# Designing a Minibinder Against a GntR Family Regulator

Problem: What is the target, and where does the binder sit?

Solution: The target is a GntR family transcriptional regulator from Pseudomonadota, possibly one domain of the full protein. GntR proteins are bacterial transcription factors that typically bind DNA through a winged-helix domain. Structures and binding outcomes in this document are all computed predictions; none has been measured.

Target sequence: MFDIQPSSPTPIYRQVIDQVRRLVAGGQLRACDELPSVRSVAERHAINPMTVSKAYSLLEAEGLLTRRRGVGMAVAEGARPAHPPSDRLALLQPALDAAAQQAAQLGLPRETVLQAFDTALRALLTDPKSTP

Starting binder, 84 residues: PSPAVRAVRRIRRYAEAGDGANFFADLKRFVRRYLRRYERRGYEEQARLARALYRLMTSDEDPEHYLEPLKAYFYRLADAVEAM

Here is the predicted structure of the unmutated complex.
């Protein structure tokens, strides 16, 4: 479920929070879906369980997750995917702006950067939802 | 015992057992529930300790970087709560 980058300047607990938000916004995590346990995530990614616990606790405090007896954490009943696609793009926009600024500082040609990003997308994306 | 005393005793057991995940989760819930109450009721030491915990727990760091001061402030708060 999670893609943890320990060498990122972003703290691991924030990486977890942001990924849950994106998965809910995109509809991959739906209302009442169970999240993996804190222990399971910590073991899978070789990270401190307290870091995962912090992330889950903050998501619970903002109302995106709820604790369920005997289950652990689940997506809150009122959670809904972001519609339309522009609302989902807004969650991505800060990362796009940061990458564009870095590309400009590196002096990279526009086409080189677009091709690199297209390659990265092909490795991760299967089909757009408009072509089921 | 009071709900606050029961909560700090449970959190202390997690800390002593090395159960950092439950320690953090229950401590955050305790501070969220009791900090403003201690401020409004004039429990100055408990409020000061709860505010110190709140600042650590809301820092932009992974918790392993502040575990020792977090535990130190918690143990002092727990003692103060049990003495009430």
């Amino acid at each position: 479920m999670f893609d943890i980058q320990p060498s990122s300047p972003t703290p691991i607990y924030r990486q977890v929070i942001d990924q849950v938000r994106r998965l809910v916004a995109g509809g991959q995590l739906r209302a009442c879906d169970e999240l993996p346990s804190v222990r399971s995530v910590a073991e899978r990614h070789a990270i401190n369980p307290m870091t995962v616990s912090k992330a889950y606790s903050l998501l619970e405090a903002e109302g995106l997750l709820t604790r369920r007896r005997g289950v652990g954490m689940a997506v809150a009943e009122g959670a809904r995917p972001a519609h339309p696609p522009s609302d989902r793009l807004a969650l991505l926009q800060p990362a796009l702006d940061a990458a564009a600024q870095q590309a400009a500082q590196l002096g990279l040609p526009r086409e080189t950067v677009l091709q690199a990003f297209d390659t990265a997308l092909r490795a991760l994306l299967t089909d757009p939802k408009s072509t089921p | 015992p009071s709900p606050a005393v029961r909560a700090v005793r449970r959190i202390r057991r997690y800390a002593e057992a090395g159960d950092g995940a439950n320690f953090f989760a229950d401590l955050k819930r305790f501070v969220r529930r009791y900090l403003r109450r201690y401020e409004r009721r004039g429990y100055e030491e408990q409020a000061r300790l709860a505010r110190a915990l709140y600042r650590l727990m809301t820092s932009d760091e992974d918790p392993e970087h502040y575990l020792e001061p977090l535990k130190a402030y918690f143990y002092r708060l727990a003692d103060a709560v049990e003495a009430m």

The target site is mostly helical. It runs from P11, I12, Y13 and R14 through V38 to a long stretch between N48 and A61, with R67 on a nearby strand. It mixes nonpolar surface (P49, M50, L58, A61) with charged residues (R14, K54, E60, R67). The binder meets it with helix 2, the loop before helix 4, and helix 4 itself. The starting design is the first incumbent, meaning the best design so far.

## 1. G20K/D62G

Problem: What happens when G20 on binder helix 2 becomes lysine and D62 in the binder loop becomes glycine?

Solution: The candidate underperforms the incumbent in silico by a wide margin, so the incumbent stays. In the incumbent, D62 packs against target P11, I12 and T51, and its side chain hydrogen-bonds to the backbone of I12 and Y13. G20 only grazes M50. The model finds no reliable placement for the candidate. Glycine has no side chain to replace those D62 contacts, a likely cause, though G20K is not tested separately.

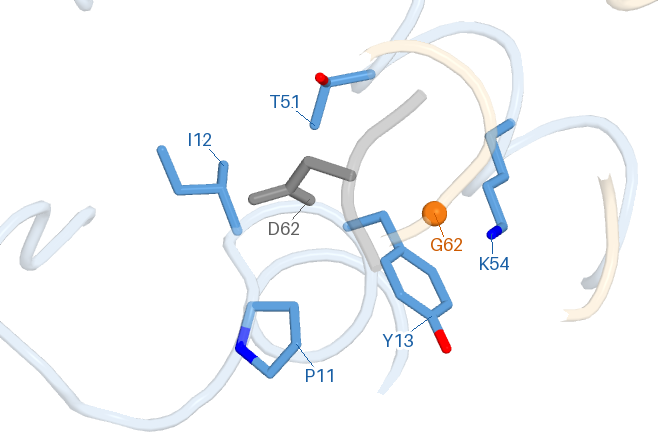
Close-up of D62G laid onto the earlier design's pose, with the old side chain in gray, the new residue in orange and target residues P11, I12, Y13, T51 and K54 in blue. Here and below, any dashes link polar atoms that lie close in one sampled model; the discussion ignores those that don't recur across predictions.

## 2. D60F/Y66E

Problem: Can loop residue D60 become phenylalanine while Y66 on helix 4 becomes glutamate?

Solution: Predicted affinity decreases greatly, and the incumbent is kept. D60 hydrogen-bonds to target Y13 and forms a salt bridge with R14, while Y66 hydrogen-bonds to K54. The candidate yields no trustworthy bound arrangement. Phenylalanine cannot pair with R14's charge, which may contribute, but the two mutations cannot be told apart here.

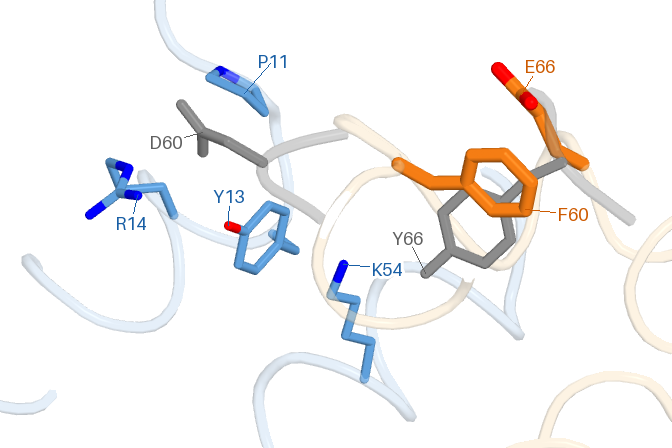
Close-up of D60F/Y66E laid onto the earlier design's pose, with target residues P11, Y13, R14 and K54.

## 3. E44V

Problem: Does replacing the charged E44 on helix 3 with valine matter?

Solution: Predicted binding is essentially unchanged, and the incumbent remains. Neither glutamate nor valine holds a steady contact with the target, which fits the flat result.

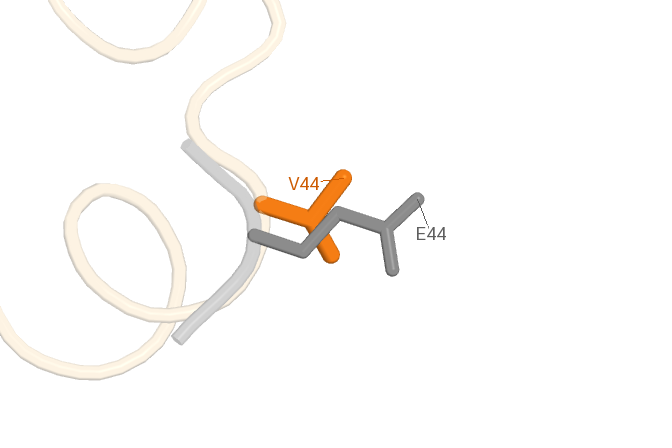
Close-up of E44V, where no target residue is close enough to be drawn.

## 4. Y66F

Problem: What does Y66 on helix 4 lose if it becomes phenylalanine, keeping the ring but not the hydroxyl?

Solution: This single mutation is predicted to impair binding severely, so it is not carried forward. Y66 hydrogen-bonds to target K54, and the candidate settles into no dependable pose. Phenylalanine's side chain cannot make that hydrogen bond, so the hydroxyl is probably what matters.

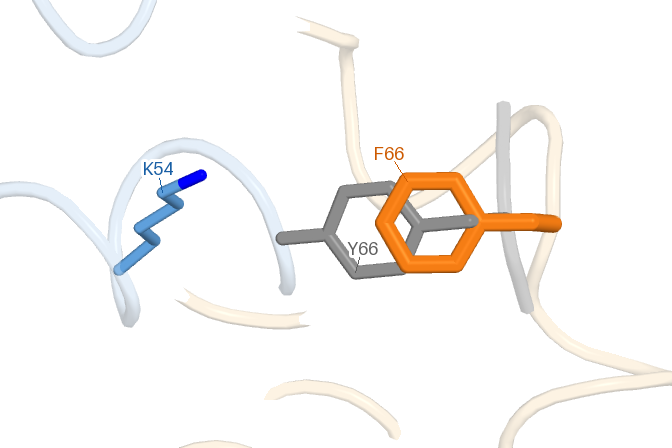
Close-up of Y66F laid onto the earlier design's pose, with target residue K54.

## 5. R32I

Problem: How does the interface respond when the positively charged R32 on helix 2 becomes the nonpolar isoleucine?

Solution: The candidate outperforms the incumbent in silico by a clear margin and becomes the new incumbent. R32 packs against target A61, whereas I32 makes no steady contact. The contacts therefore do not explain the gain.

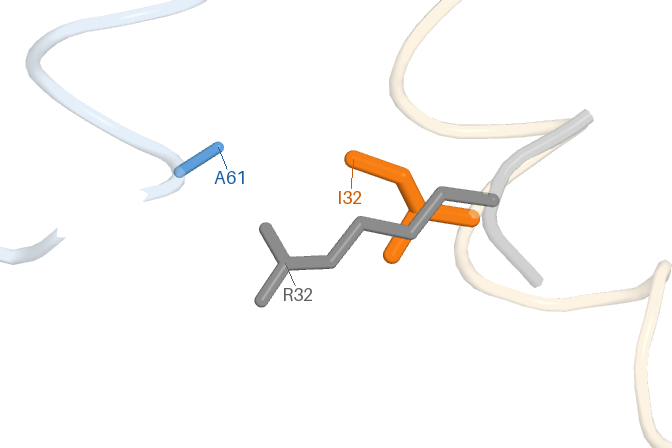
Close-up of R32I, with target residue A61.

## 6. Q46E/L67Y

Problem: With I32 in place, what do glutamate at position 46 on helix 3 and tyrosine at position 67 on helix 4 do?

Solution: The modelled interface neither improves nor deteriorates appreciably, and the incumbent stands. Position 46 has no steady target contact with either residue. L67 and Y67 both pack against M50, suggesting that this nonpolar spot accepts either side chain.

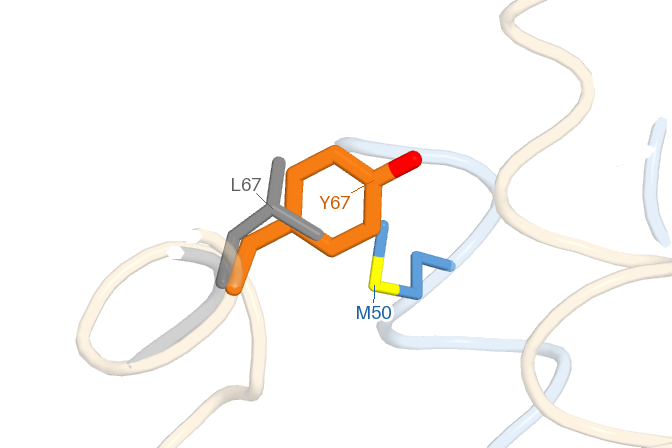
Close-up of L67Y, with target residue M50.

## 7. A21E/A50L

Problem: Can the small A21 on helix 2 become glutamate while A50 on helix 3 becomes leucine?

Solution: Predicted binding is reduced, and the incumbent holds. A21 packs on target P49, while E21 shifts to V38 and S53. The backbone hydrogen bond from position 21 to S53 survives, and F24 gains contact with S53. Position 50 has no steady contact before or after. A charged side chain may suit this partly nonpolar patch poorly, but the pair leaves the cause open.

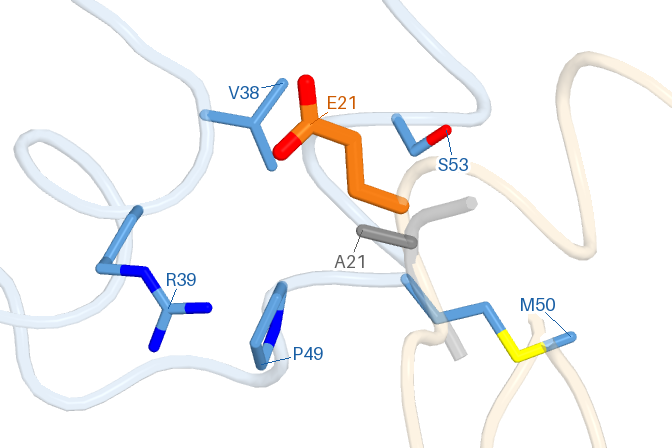
Close-up of A21E, with target residues V38, R39, P49, M50 and S53.

## 8. E44V

Problem: Does valine at position 44 on helix 3 behave differently now that the incumbent carries I32?

Solution: Predicted affinity stays about level, and the incumbent is retained. As in the earlier background, neither side chain steadily touches the target, so there is little direct binding to change.

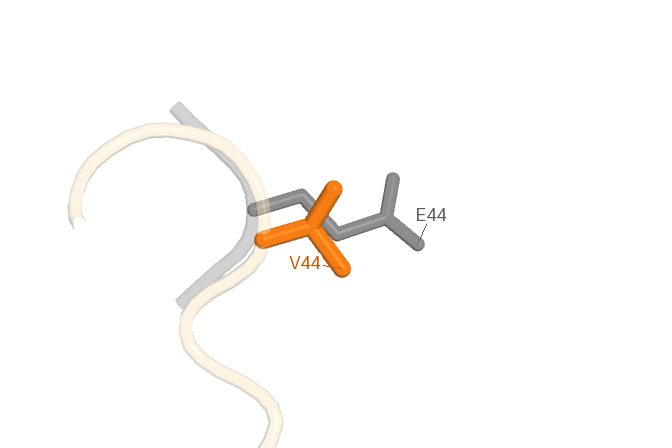
Close-up of E44V in the newer background, where no target residue is close enough to be drawn.

## 9. A21E

Problem: What does glutamate at position 21 on helix 2 do without a companion mutation?

Solution: It is predicted to impair binding, and A21 stays. Contact with P49 gives way to contact with V38 and S53, while the backbone hydrogen bond to S53 remains. This isolates A21E as harmful in the model, probably because a charge gains little beside nonpolar V38.

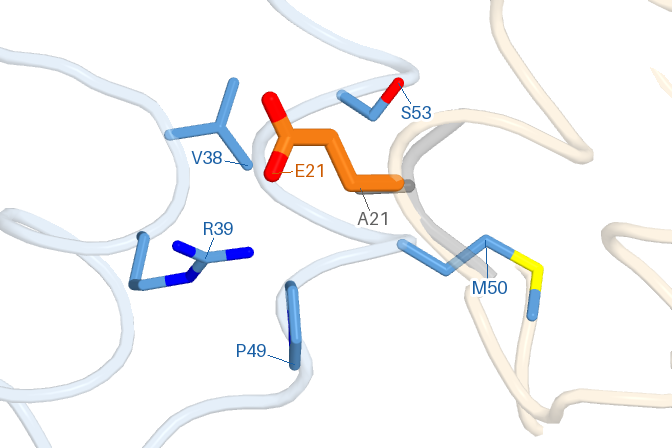
Close-up of A21E alone, with target residues V38, R39, P49, M50 and S53.

## 10. S59W/D62M

Problem: Can the binder loop take a bulky tryptophan at S59 and a nonpolar methionine at D62?

Solution: The candidate falls far behind the incumbent in predicted binding and is set aside. In the incumbent, S59 hydrogen-bonds through its backbone to target Y13 and K54. D62 packs against P11, I12 and T51, and its side chain hydrogen-bonds to the backbone of I12 and Y13. No credible pose emerges for the candidate. Methionine cannot replace aspartate's charged, hydrogen-bonding group, but S59W may share the blame.

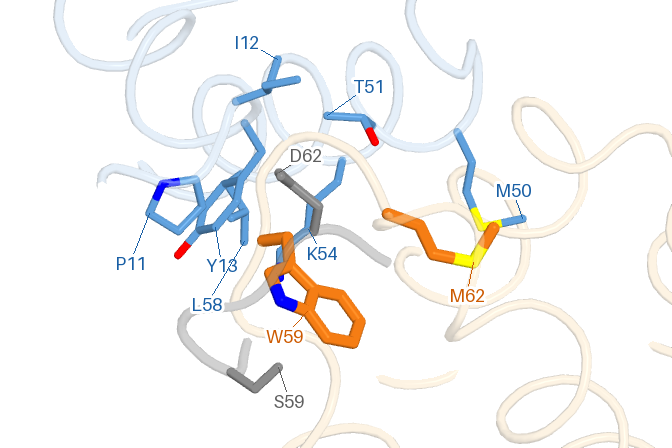
Close-up of S59W/D62M laid onto the earlier design's pose, with target residues P11, I12, Y13, M50, T51, K54 and L58.

## 11. A25Q

Problem: Would a longer, polar glutamine at A25 on helix 2 help?

Solution: No: the modelled interface deteriorates, and the incumbent stays. A25 makes only marginal contact with target S53, S57 and R67. Q25 hydrogen-bonds to R67 and packs against it, while F24 gains contact with S53 and R29 with R67. These added contacts do not explain the loss; they show that more contact need not mean better predicted binding.

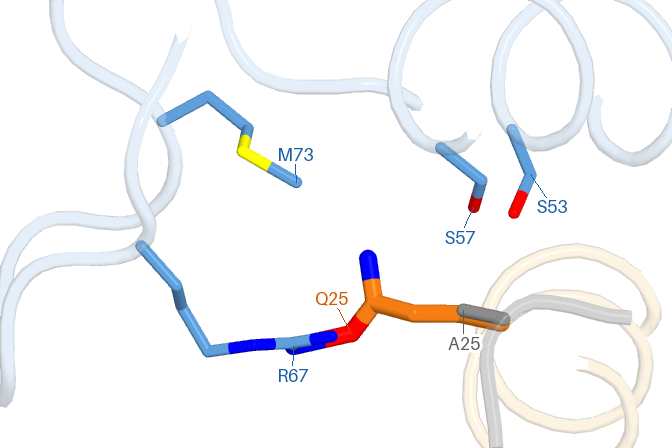
Close-up of A25Q, with target residues S53, S57, R67 and M73.

## 12. K28F/L67Y

Problem: What if K28 on helix 2 becomes phenylalanine while L67 on helix 4 becomes tyrosine?

Solution: Predicted binding is improved by a large margin, and both mutations enter the new incumbent. K28 packs against target S57 and L58; F28 keeps those contacts and adds A61. R29 also gains contact with R67, and position 67 still packs on M50. An aromatic ring plausibly suits nonpolar L58 and A61 better than a charged lysine does, although the pair is not separated here.

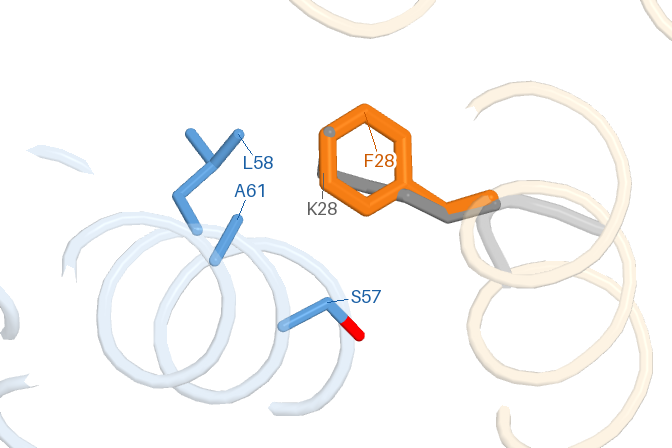
Close-up of K28F, with target residues S57, L58 and A61.

## 13. F28K/R55G

Problem: What follows if position 28 returns to lysine and R55 on helix 3 becomes glycine?

Solution: Predicted affinity decreases sharply, leaving the incumbent in place. K28 keeps S57 and L58 but loses A61, and E64 loses its packing on N48. Position 55 has no steady target contact either way. Losing the aromatic ring is a plausible cause, but glycine can also loosen a helix, so the fault cannot be assigned.

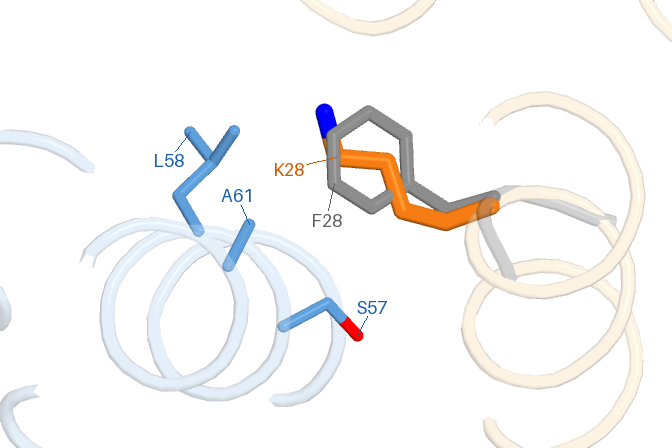
Close-up of F28K, with target residues S57, L58 and A61.

## 14. F28Y/E61R

Problem: Can F28 take on a hydroxyl as tyrosine while loop residue E61 switches charge to arginine?

Solution: The candidate performs on par with the incumbent in silico, so neither mutation is adopted. Y28 keeps contact with S57, L58 and A61, and position 61 keeps its backbone hydrogen bond to K54. R29 loses its packing on R67. The shared aromatic ring probably matters more at position 28 than the added hydroxyl.

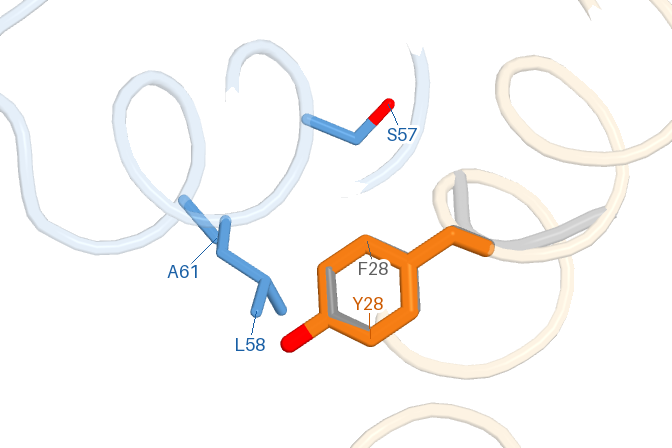
Close-up of F28Y, with target residues S57, L58 and A61.

## 15. E61L

Problem: Does loop position 61 need a charged side chain at all?

Solution: Apparently not, since predicted binding is about the same with leucine; the incumbent is kept. Both residues hydrogen-bond to target K54 through their backbone, a link that does not depend directly on the side chain.

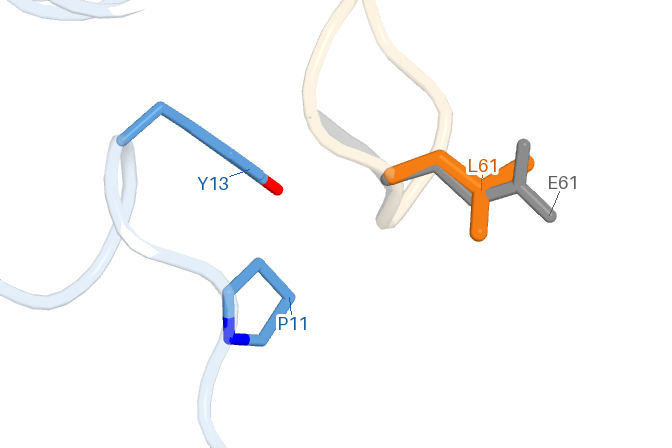
Close-up of E61L, with target residues P11 and Y13.

## 16. R29N/D62F

Problem: Can R29 on helix 2 become the shorter, neutral asparagine while D62 in the loop becomes phenylalanine?

Solution: The candidate underperforms in silico by a large margin, and the incumbent survives. R29's salt bridge with target E60 and its packing on R67 shrink to slight contact. F62 keeps only P11, losing I12, T51 and the hydrogen bonds to the backbone of I12 and Y13. S59's backbone hydrogen bond to Y13 and P63's packing on T51 also disappear. Lost charge pairing and lost polar contacts both fit the result, but their shares are unknown.

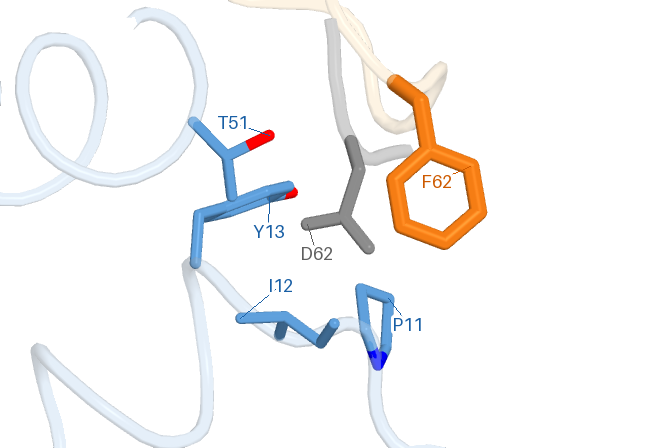
Close-up of D62F, with target residues P11, I12, Y13 and T51.

## The best design

Problem: Which design leads after all the comparisons?

Solution: The overall best carries R32I, K28F and L67Y, and is predicted to bind far better than the starting design.

Final binder: PSPAVRAVRRIRRYAEAGDGANFFADLFRFVIRYLRRYERRGYEEQARLARALYRLMTSDEDPEHYYEPLKAYFYRLADAVEAM

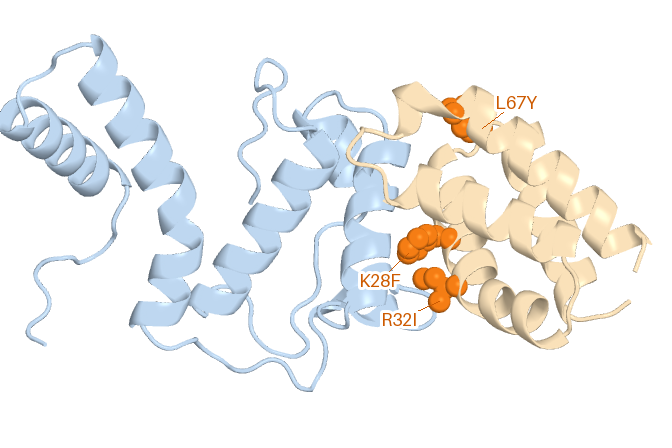
The whole final complex, with the target in pale blue, the binder in pale orange and the side chains that differ from the start as orange spheres.

## What this target wants from a binder

Problem: What should a designer take from these predictions?

Solution: On helix 2, the predictions favor an aromatic side chain at position 28, facing S57, L58 and A61. Phenylalanine and tyrosine look similar, while lysine appears weaker, though every test there came with a partner mutation. Isoleucine is favored over arginine at position 32, for reasons the contacts do not reveal. Small alanines are preferred at 21 and 25, over glutamate and glutamine respectively. Keeping R29 opposite E60 is sensible, but its value is not isolated.

The clearest polar requirement is Y66, whose hydroxyl appears important for reaching K54. In the loop, D62 is best left as aspartate: glycine, methionine and phenylalanine all accompany large predicted losses, always alongside another mutation. D60, which pairs with R14, deserves similar caution on thinner evidence. Position 67 accepts leucine or tyrosine against M50, while positions 44 and 61 tolerate change.

The predictions therefore favor aromatic surface near L58 and A61, together with polar groups kept where they meet K54, R14 and the backbone of I12 and Y13. They advise against putting charge at position 21, stripping polar groups from the loop, or assuming that every added contact helps.